# Nanobody substitutions against a RelE/ParE family toxin

The target was a type II toxin-antitoxin system RelE/ParE family toxin from Photobacterium leiognathi.

Target sequence: MSNTVFYTKTFNNTVDERINHLSQWNDKNSVIDKILTLIGKFEDNVTANPTMYAISPELLDIGHSGVRVFKHDGFKVLYKYDDVDNTIHALLLISDKQDLVKSLIEHCLIYR

Starting nanobody, numbered sequentially along the chain: EVQLVESGGGLVQAGGSLRLSCVASGIISKKSPLAWYRQPPGNERDWVATIYGRLTLYADSVKGRFTVSRDNAKNTLYLQMNSLEPEDTATYYCWDGKNKIWGQGTLVTVSS

Folding the sequences together gives this model.
Amino acid sequence: MSNTVFYTKTFNNTVDERINHLSQWNDKNSVIDKILTLIGKFEDNVTANPTMYAISPELLDIGHSGVRVFKHDGFKVLYKYDDVDNTIHALLLISDKQDLVKSLIEHCLIYR
Amino acid sequence: EVQLVESGGGLVQAGGSLRLSCVASGIISKKSPLAWYRQPPGNERDWVATIYGRLTLYADSVKGRFTVSRDNAKNTLYLQMNSLEPEDTATYYCWDGKNKIWGQGTLVTVSS
């Protein structure tokens, strides 16, 4: 009945990248707090309603079906939902300024 | 009302290993970010590692040497420290990011 969130290795890497990038301009503890707050909101929203966020037409156009985009506070979390086993896989965390397609290419378009 | 109590600190030779524990006396949410910080003698408290659910994050200075984990059944946060260096000498504190509380600290001394 409940949805479970899993974080891919690629997702962890993108979180590290965002923390390192933002820490150049900001206090590191504040950056970590902001990122973890974002991840918490992502979890709360997608576990309550996994299909609330639209499937990305950009990624569908390049052959990646079912990738949804959560947006909050200048960031995006790319995820997939499997309704057979009620699992959610967080794939990438990127800023609004980052290109969705370029980010997937940089971190592997085939992430299984 | 949650209290955090660290233990496992002590004197260890460079290259050695040590495991710290942080036991909570109250209910800690499975969604609370838990962290380790350290304060080297005469210096400010620095972030070491964070665990939030299955997500783990590490300061660059400890990546590959330290592992953070938690045992929800025992209400305990762990820090496994390997390949210790004299620069790791510090008082180590655990931190509950949801409740905004610190433990009292446990001293780790790494001799050369």

All structures and binding outcomes here were predicted by computer rather than measured.

## Trial 1: P33F

P33F, in CDR1, left predicted binding essentially unchanged, and the starting design remained the parent sequence. The proline had rested against L36 on a target helix. Phenylalanine kept that contact and extended to target G40, without evident benefit.

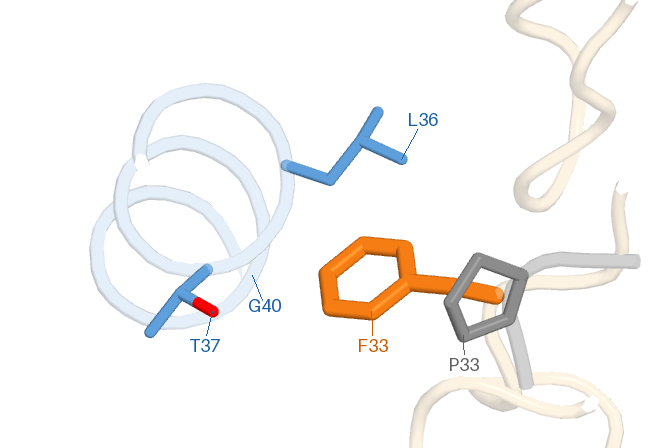
P33F near target L36, T37 and G40, with the old side chain gray, the new one orange and target residues blue. Only one of the repeated predictions is pictured each time, with dashes for its possible hydrogen bonds; some don't hold up in repeat predictions, and the text doesn't count them.

## Trial 2: P33N

Predicted affinity was also about the same with P33N, which was not kept. Asparagine lay against target L36 as proline had, and binder R54 picked up target T4. The position appeared to tolerate quite different side chains.

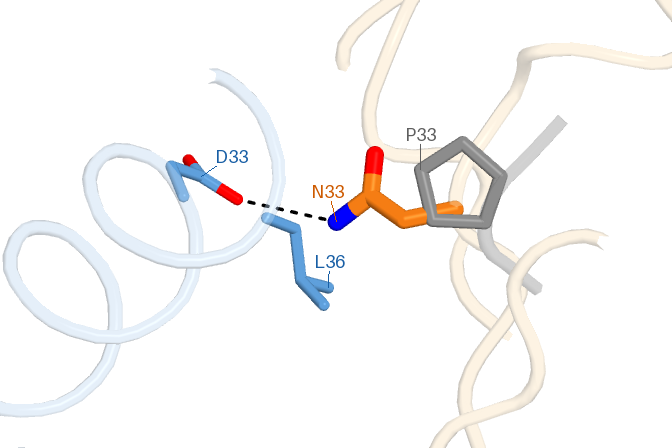
P33N with target D33 and L36.

## Trial 3: Y52H

Y52H, in CDR2, made little difference to predicted binding, so tyrosine stayed. It had packed against target I39, G40 and E43 and hydrogen-bonded to E43. Histidine retained only the E43 interactions, suggesting that these mattered more than the wider packing.

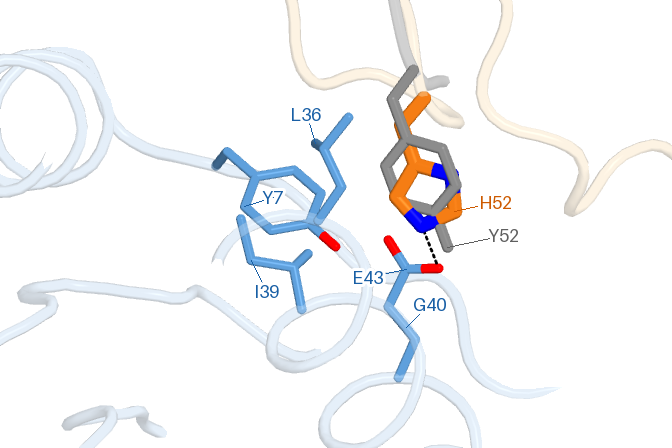
Y52H among target Y7, L36, I39, G40 and E43.

## Trial 4: R54S

R54S, in CDR2, was predicted to boost binding and entered the parent sequence. Arginine had leaned on target F6, whereas serine hydrogen-bonded to the backbone of Y7, in a target strand. A short hydroxyl side chain probably suited that exposed main chain better than a long, flexible one.

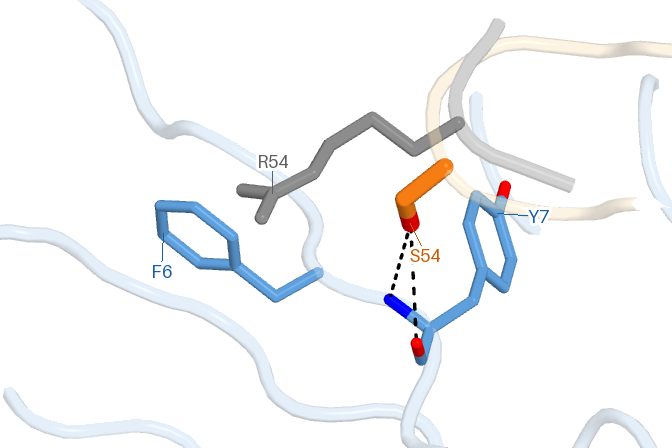
R54S beside target F6 and Y7.

## Trial 5: K31Y

Predicted affinity fell sharply with K31Y, in CDR1, and the substitution was discarded. Lysine lay against target E43 in the parent sequence and had formed salt bridges with E43 and D44 in the starting design. The tyrosine variant could not be placed reliably, perhaps because this acidic patch had lost its positive partner.

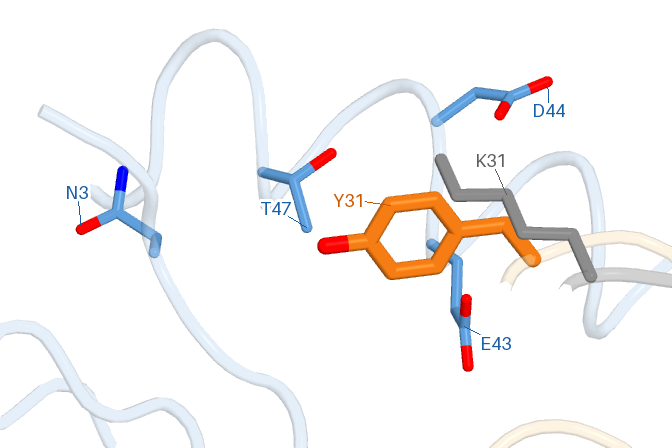
K31Y with target N3, E43, D44 and T47.

## Trial 6: T50G

T50G, in CDR2, was predicted to destabilize the complex severely and was dropped. Threonine had packed against target L36, and with glycine no trustworthy binding mode emerged. Removing the side chain may have left a cavity or loosened the binder's backbone.

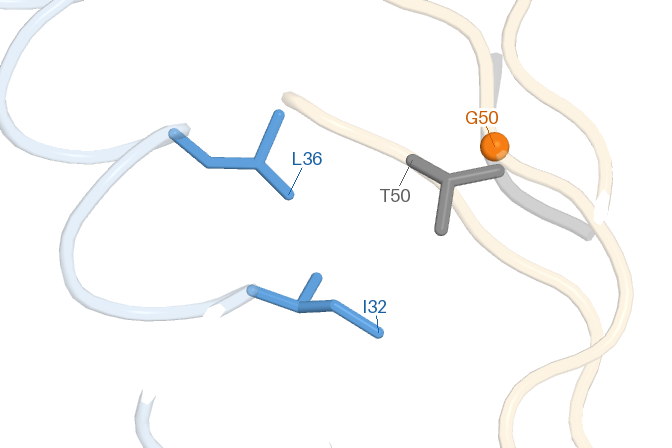
T50G near target I32 and L36.

## Trial 7: L57P

With L57P, in CDR2, predicted affinity was lower, so leucine stayed. Both residues contacted target V15 and I19, and the variant even added contacts, including binder W47 with target I19 and binder L55 with target I39. The contacts did not explain the decline, though proline may have strained the backbone.

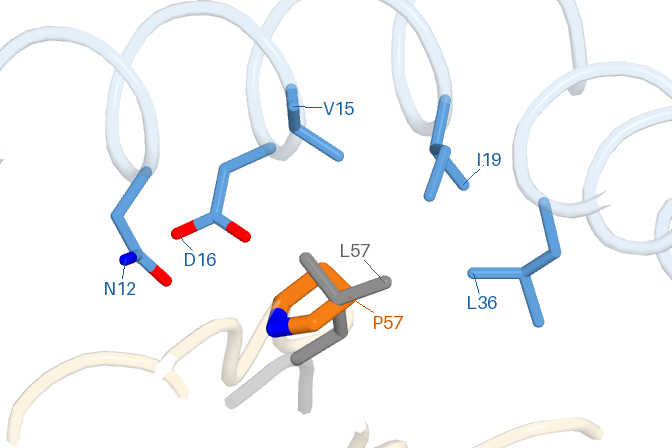
L57P facing target N12, V15, D16, I19 and L36.

## Trial 8: Y58R

Y58R, in CDR2, was predicted to diminish binding and was not retained. Tyrosine had no persistent target contact, and arginine only grazed target D16. Hydrogen bonds appeared elsewhere, to target N29 and N20, but those from binder Y52 to target E43 and binder S54 to target Y7 disappeared. The effect was probably indirect, through the loop's positioning.

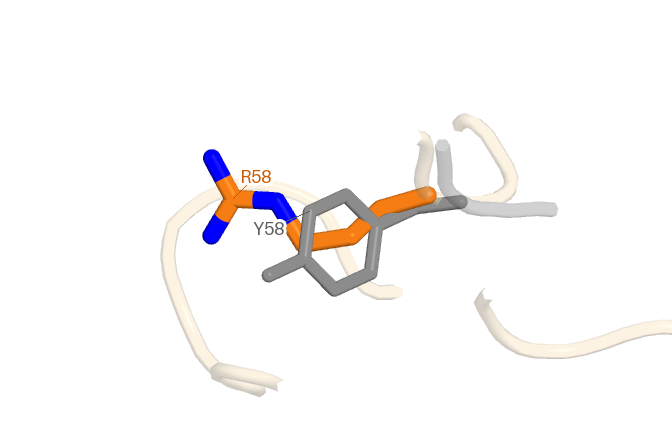
Y58R, with no target residue close enough to be drawn.

## Trial 9: S29T

S29T, in CDR1, left predicted affinity about where it was, and the parent sequence stood. Neither residue engaged the target consistently, so the extra methyl group presumably had little to act on.

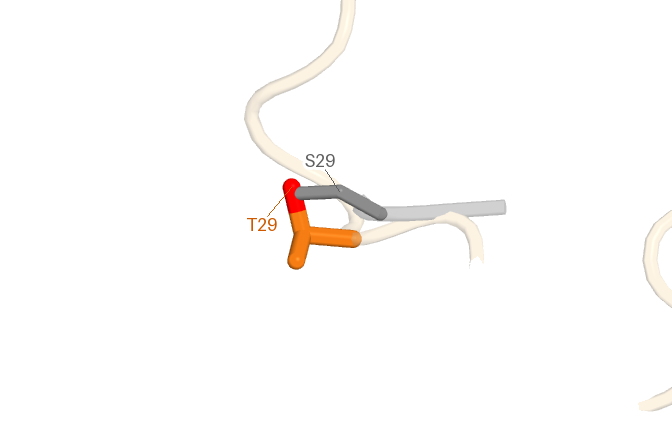
S29T, with no target residue near enough to show.

## Trial 10: S54W

Predicted binding was reduced by S54W, which was set aside. Tryptophan gave up serine's hydrogen bond to the target Y7 backbone and only brushed V5. The backbone hydrogen bond from binder T56 to target N12 also went. Bulk seemed a poor replacement for a well-placed hydroxyl.

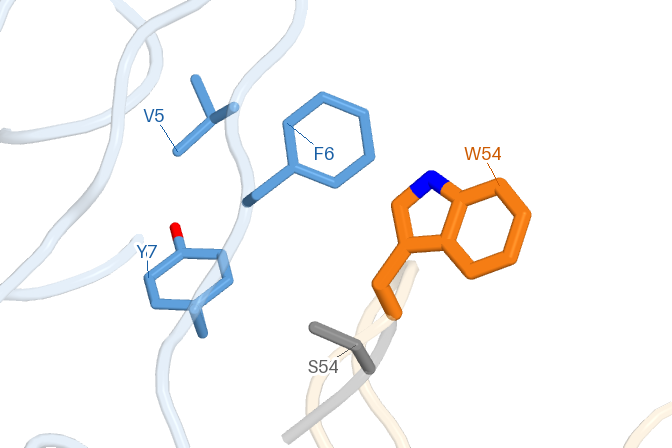
S54W beside target V5, F6 and Y7.

## Trial 11: L57K

Predicted affinity decreased steeply with L57K, and leucine again stayed. It had covered target V15 and I19, whereas the lysine variant yielded no dependable complex. Placing a charge on this hydrophobic helical surface was probably costly, which would explain why nonpolar proline did less harm.

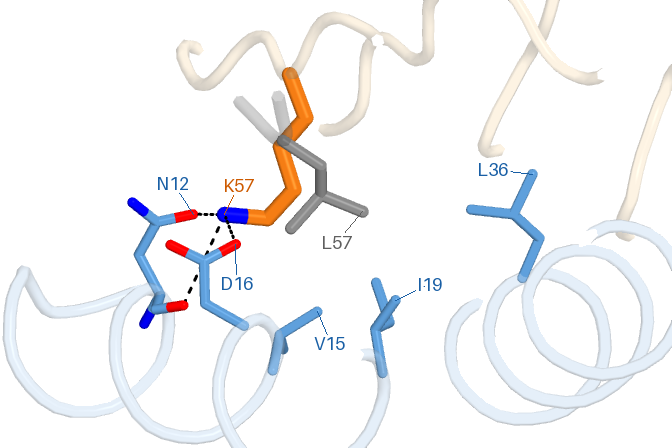
L57K facing target N12, V15, D16, I19 and L36.

## Trial 12: L55T

L55T, in CDR2, lowered predicted affinity and was not kept. Leucine had packed against target F11 and N12, while threonine hydrogen-bonded to N12 but lost F11. The binder shifted, bringing its P33 against target L36, I39 and G40 and breaking the hydrogen bonds from binder Y52, S54 and T56. The larger hydrophobic side chain probably helped seat the loop.

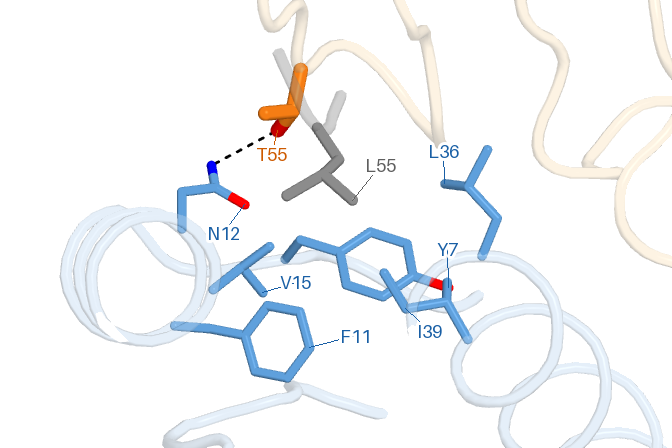
L55T among target Y7, F11, N12, V15, L36 and I39.

## Trial 13: P33F

P33F, now alongside R54S, was predicted to stabilize the complex and joined the parent sequence. Proline made only glancing contact with target L36 here, whereas phenylalanine covered L36, I39 and G40, where the lack of a side chain leaves room for a ring. Target I39 exchanged binder Y52 for L55, and binder D60 gained a hydrogen bond to target N20. Since this substitution had been neutral in trial 1, its benefit apparently depended on how the S54 variant sat.

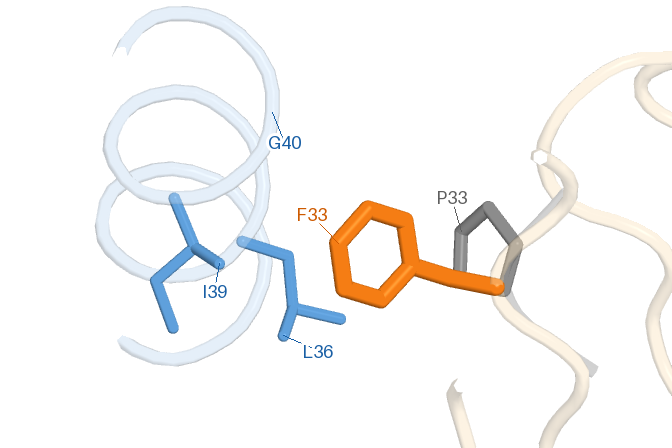
P33F against target L36, I39 and G40.

## Trial 14: L55T

Repeated with F33 present, L55T greatly reduced predicted binding and was again discarded. Leucine now packed against target Y7, F11, N12 and I39, and the threonine variant had no convincing placement. With leucine more extensively engaged than in trial 12, there was presumably more to lose.

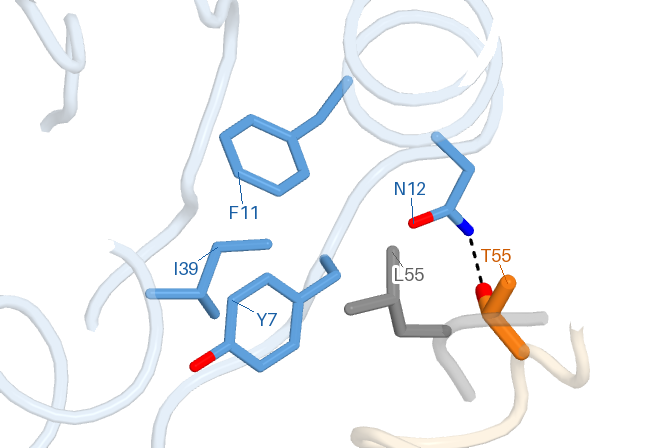
L55T with target Y7, F11, N12 and I39.

## Trial 15: S54A

Predicted affinity was far lower with S54A, so serine remained. Alanine could not hydrogen-bond to the target Y7 backbone and found no lasting contact. The hydrogen bonds from binder T56 to target N12 and binder D60 to target N20 also vanished. As only a hydroxyl had been removed, that group appeared to anchor the loop.

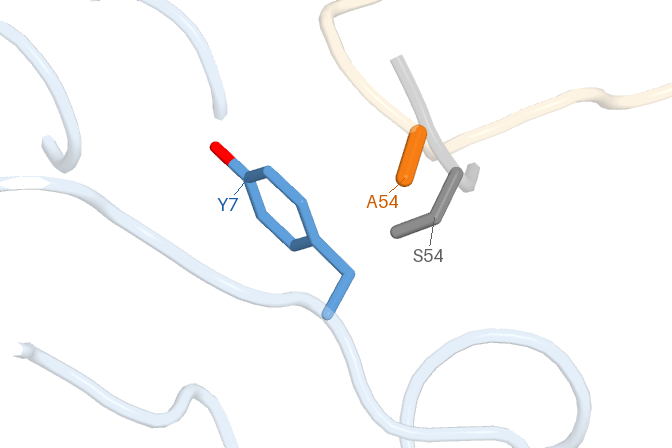
S54A beside target Y7.

## Trial 16: Y52I

Y52I was predicted to diminish binding and was not carried forward. Tyrosine had packed against target Y7 and E43 and hydrogen-bonded to E43; isoleucine contacted L36 and I39 instead. Binder S54 lost its hydrogen bond, and binder K31 traded a salt bridge with target D44 for a hydrogen bond to T47. Given that histidine had been tolerated, the position seemed to favor a ring able to hydrogen-bond to E43.

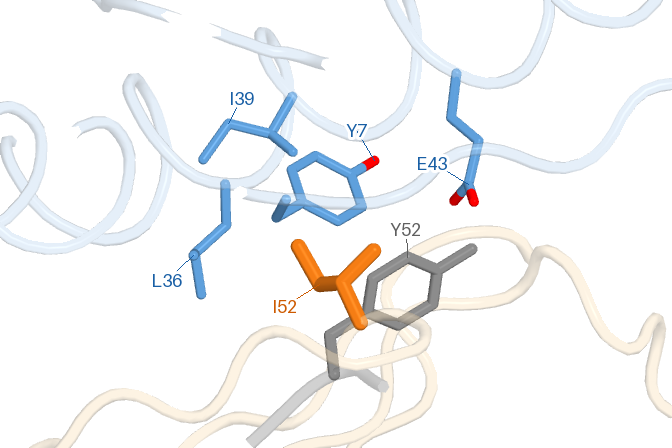
Y52I among target Y7, L36, I39 and E43.

## Trial 17: S54G

S54G caused a large decrease in predicted affinity and was dropped. Like alanine, glycine lost the bond to the target Y7 backbone and made no stable contact, and binder W47 and D60 lost interactions with target K28 and N20, respectively. Serine's advantage therefore seemed to come from its hydroxyl rather than its small size.

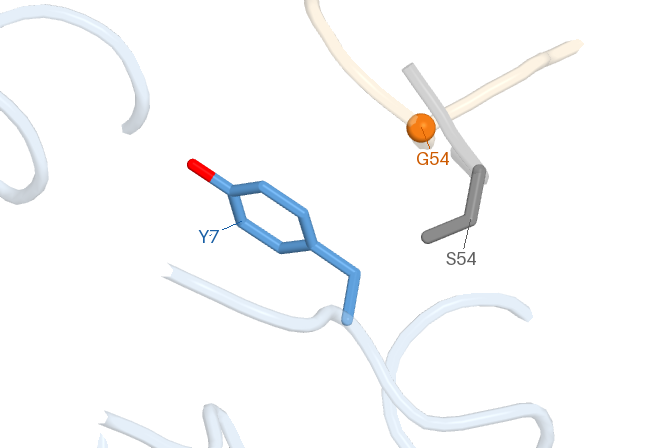
S54G beside target Y7.

## Trial 18: T50P

T50P was predicted to destabilize the complex markedly, and threonine stayed. The threonine had lain against target L36, but proline, like glycine, gave no credible bound arrangement. Both replacements tend to disrupt strands, so backbone geometry may have mattered as much as packing.

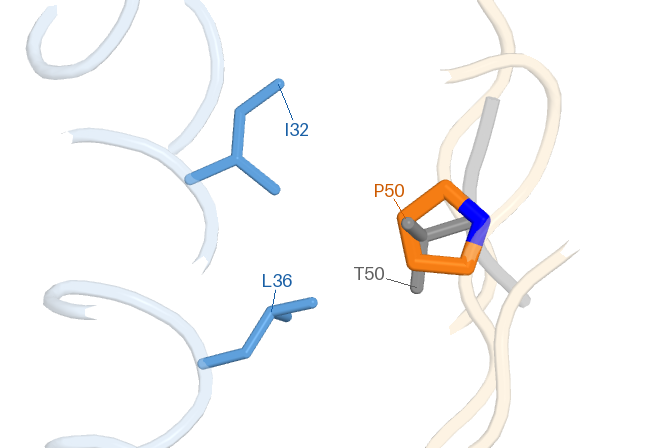
T50P near target I32 and L36.

## Trial 19: G97R

Predicted affinity increased with G97R, in CDR3, and the substitution was kept. Glycine had made no sustained target contact. Arginine formed a salt bridge with target D33, hydrogen-bonded to the D33 backbone and to T37, and packed against L36. It probably suited this helix because its aliphatic stem could cover the leucine while its charged tip met the polar groups nearby.

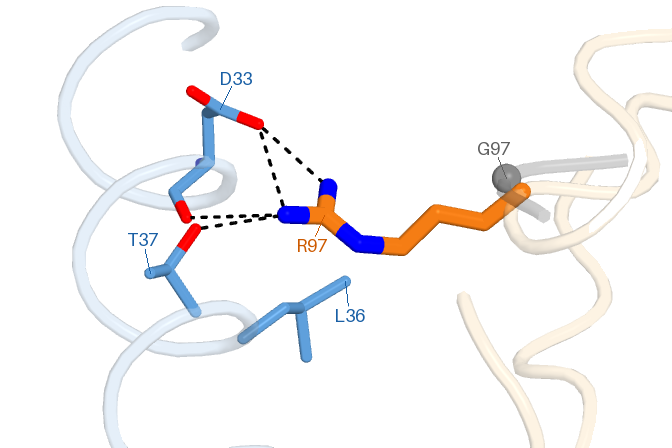
G97R with target D33, L36 and T37.

## The resulting design

The best design carried P33F+R54S+G97R. Its predicted affinity was far higher than that of the starting nanobody, and its interface was modelled with confidence.

Final sequence: EVQLVESGGGLVQAGGSLRLSCVASGIISKKSFLAWYRQPPGNERDWVATIYGSLTLYADSVKGRFTVSRDNAKNTLYLQMNSLEPEDTATYYCWDRKNKIWGQGTLVTVSS

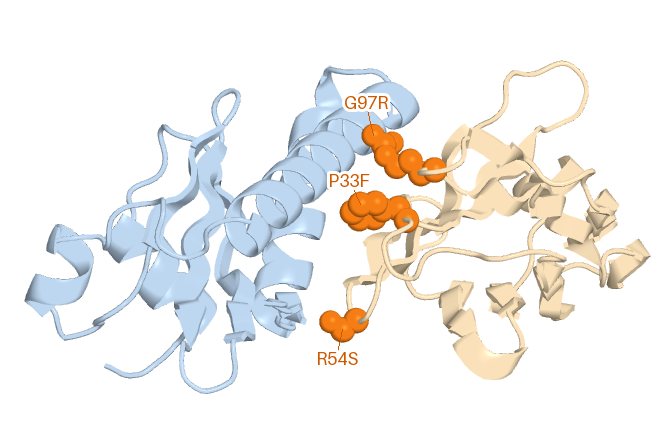
The whole final complex, with the target pale blue, the binder pale orange and side chains that differ from the start as orange spheres.

## What the predictions favored

The predictions favored hydrophobic cover for the target's helices: binder F33 on L36 and I39, T50 on L36, L55 on F11, N12 and the adjoining strand's Y7, and L57 on V15 and I19. Framework W47 also packed against target I19, K28 and I32, though it was never varied.

Around this core, they favored specific polar partners: serine at binder position 54 for the target Y7 backbone, a hydrogen-bonding ring at 52 and lysine at 31 for target E43, and arginine at 97 for target D33 and T37.

Changes to avoid were losing the hydroxyl at binder position 54, the charge at 31 or the polar ring at 52, and introducing threonine at 55, lysine or proline at 57, glycine or proline at 50, or arginine at 58. Extra contacts alone did not ensure better predicted binding, and phenylalanine at 33 helped only once serine occupied position 54.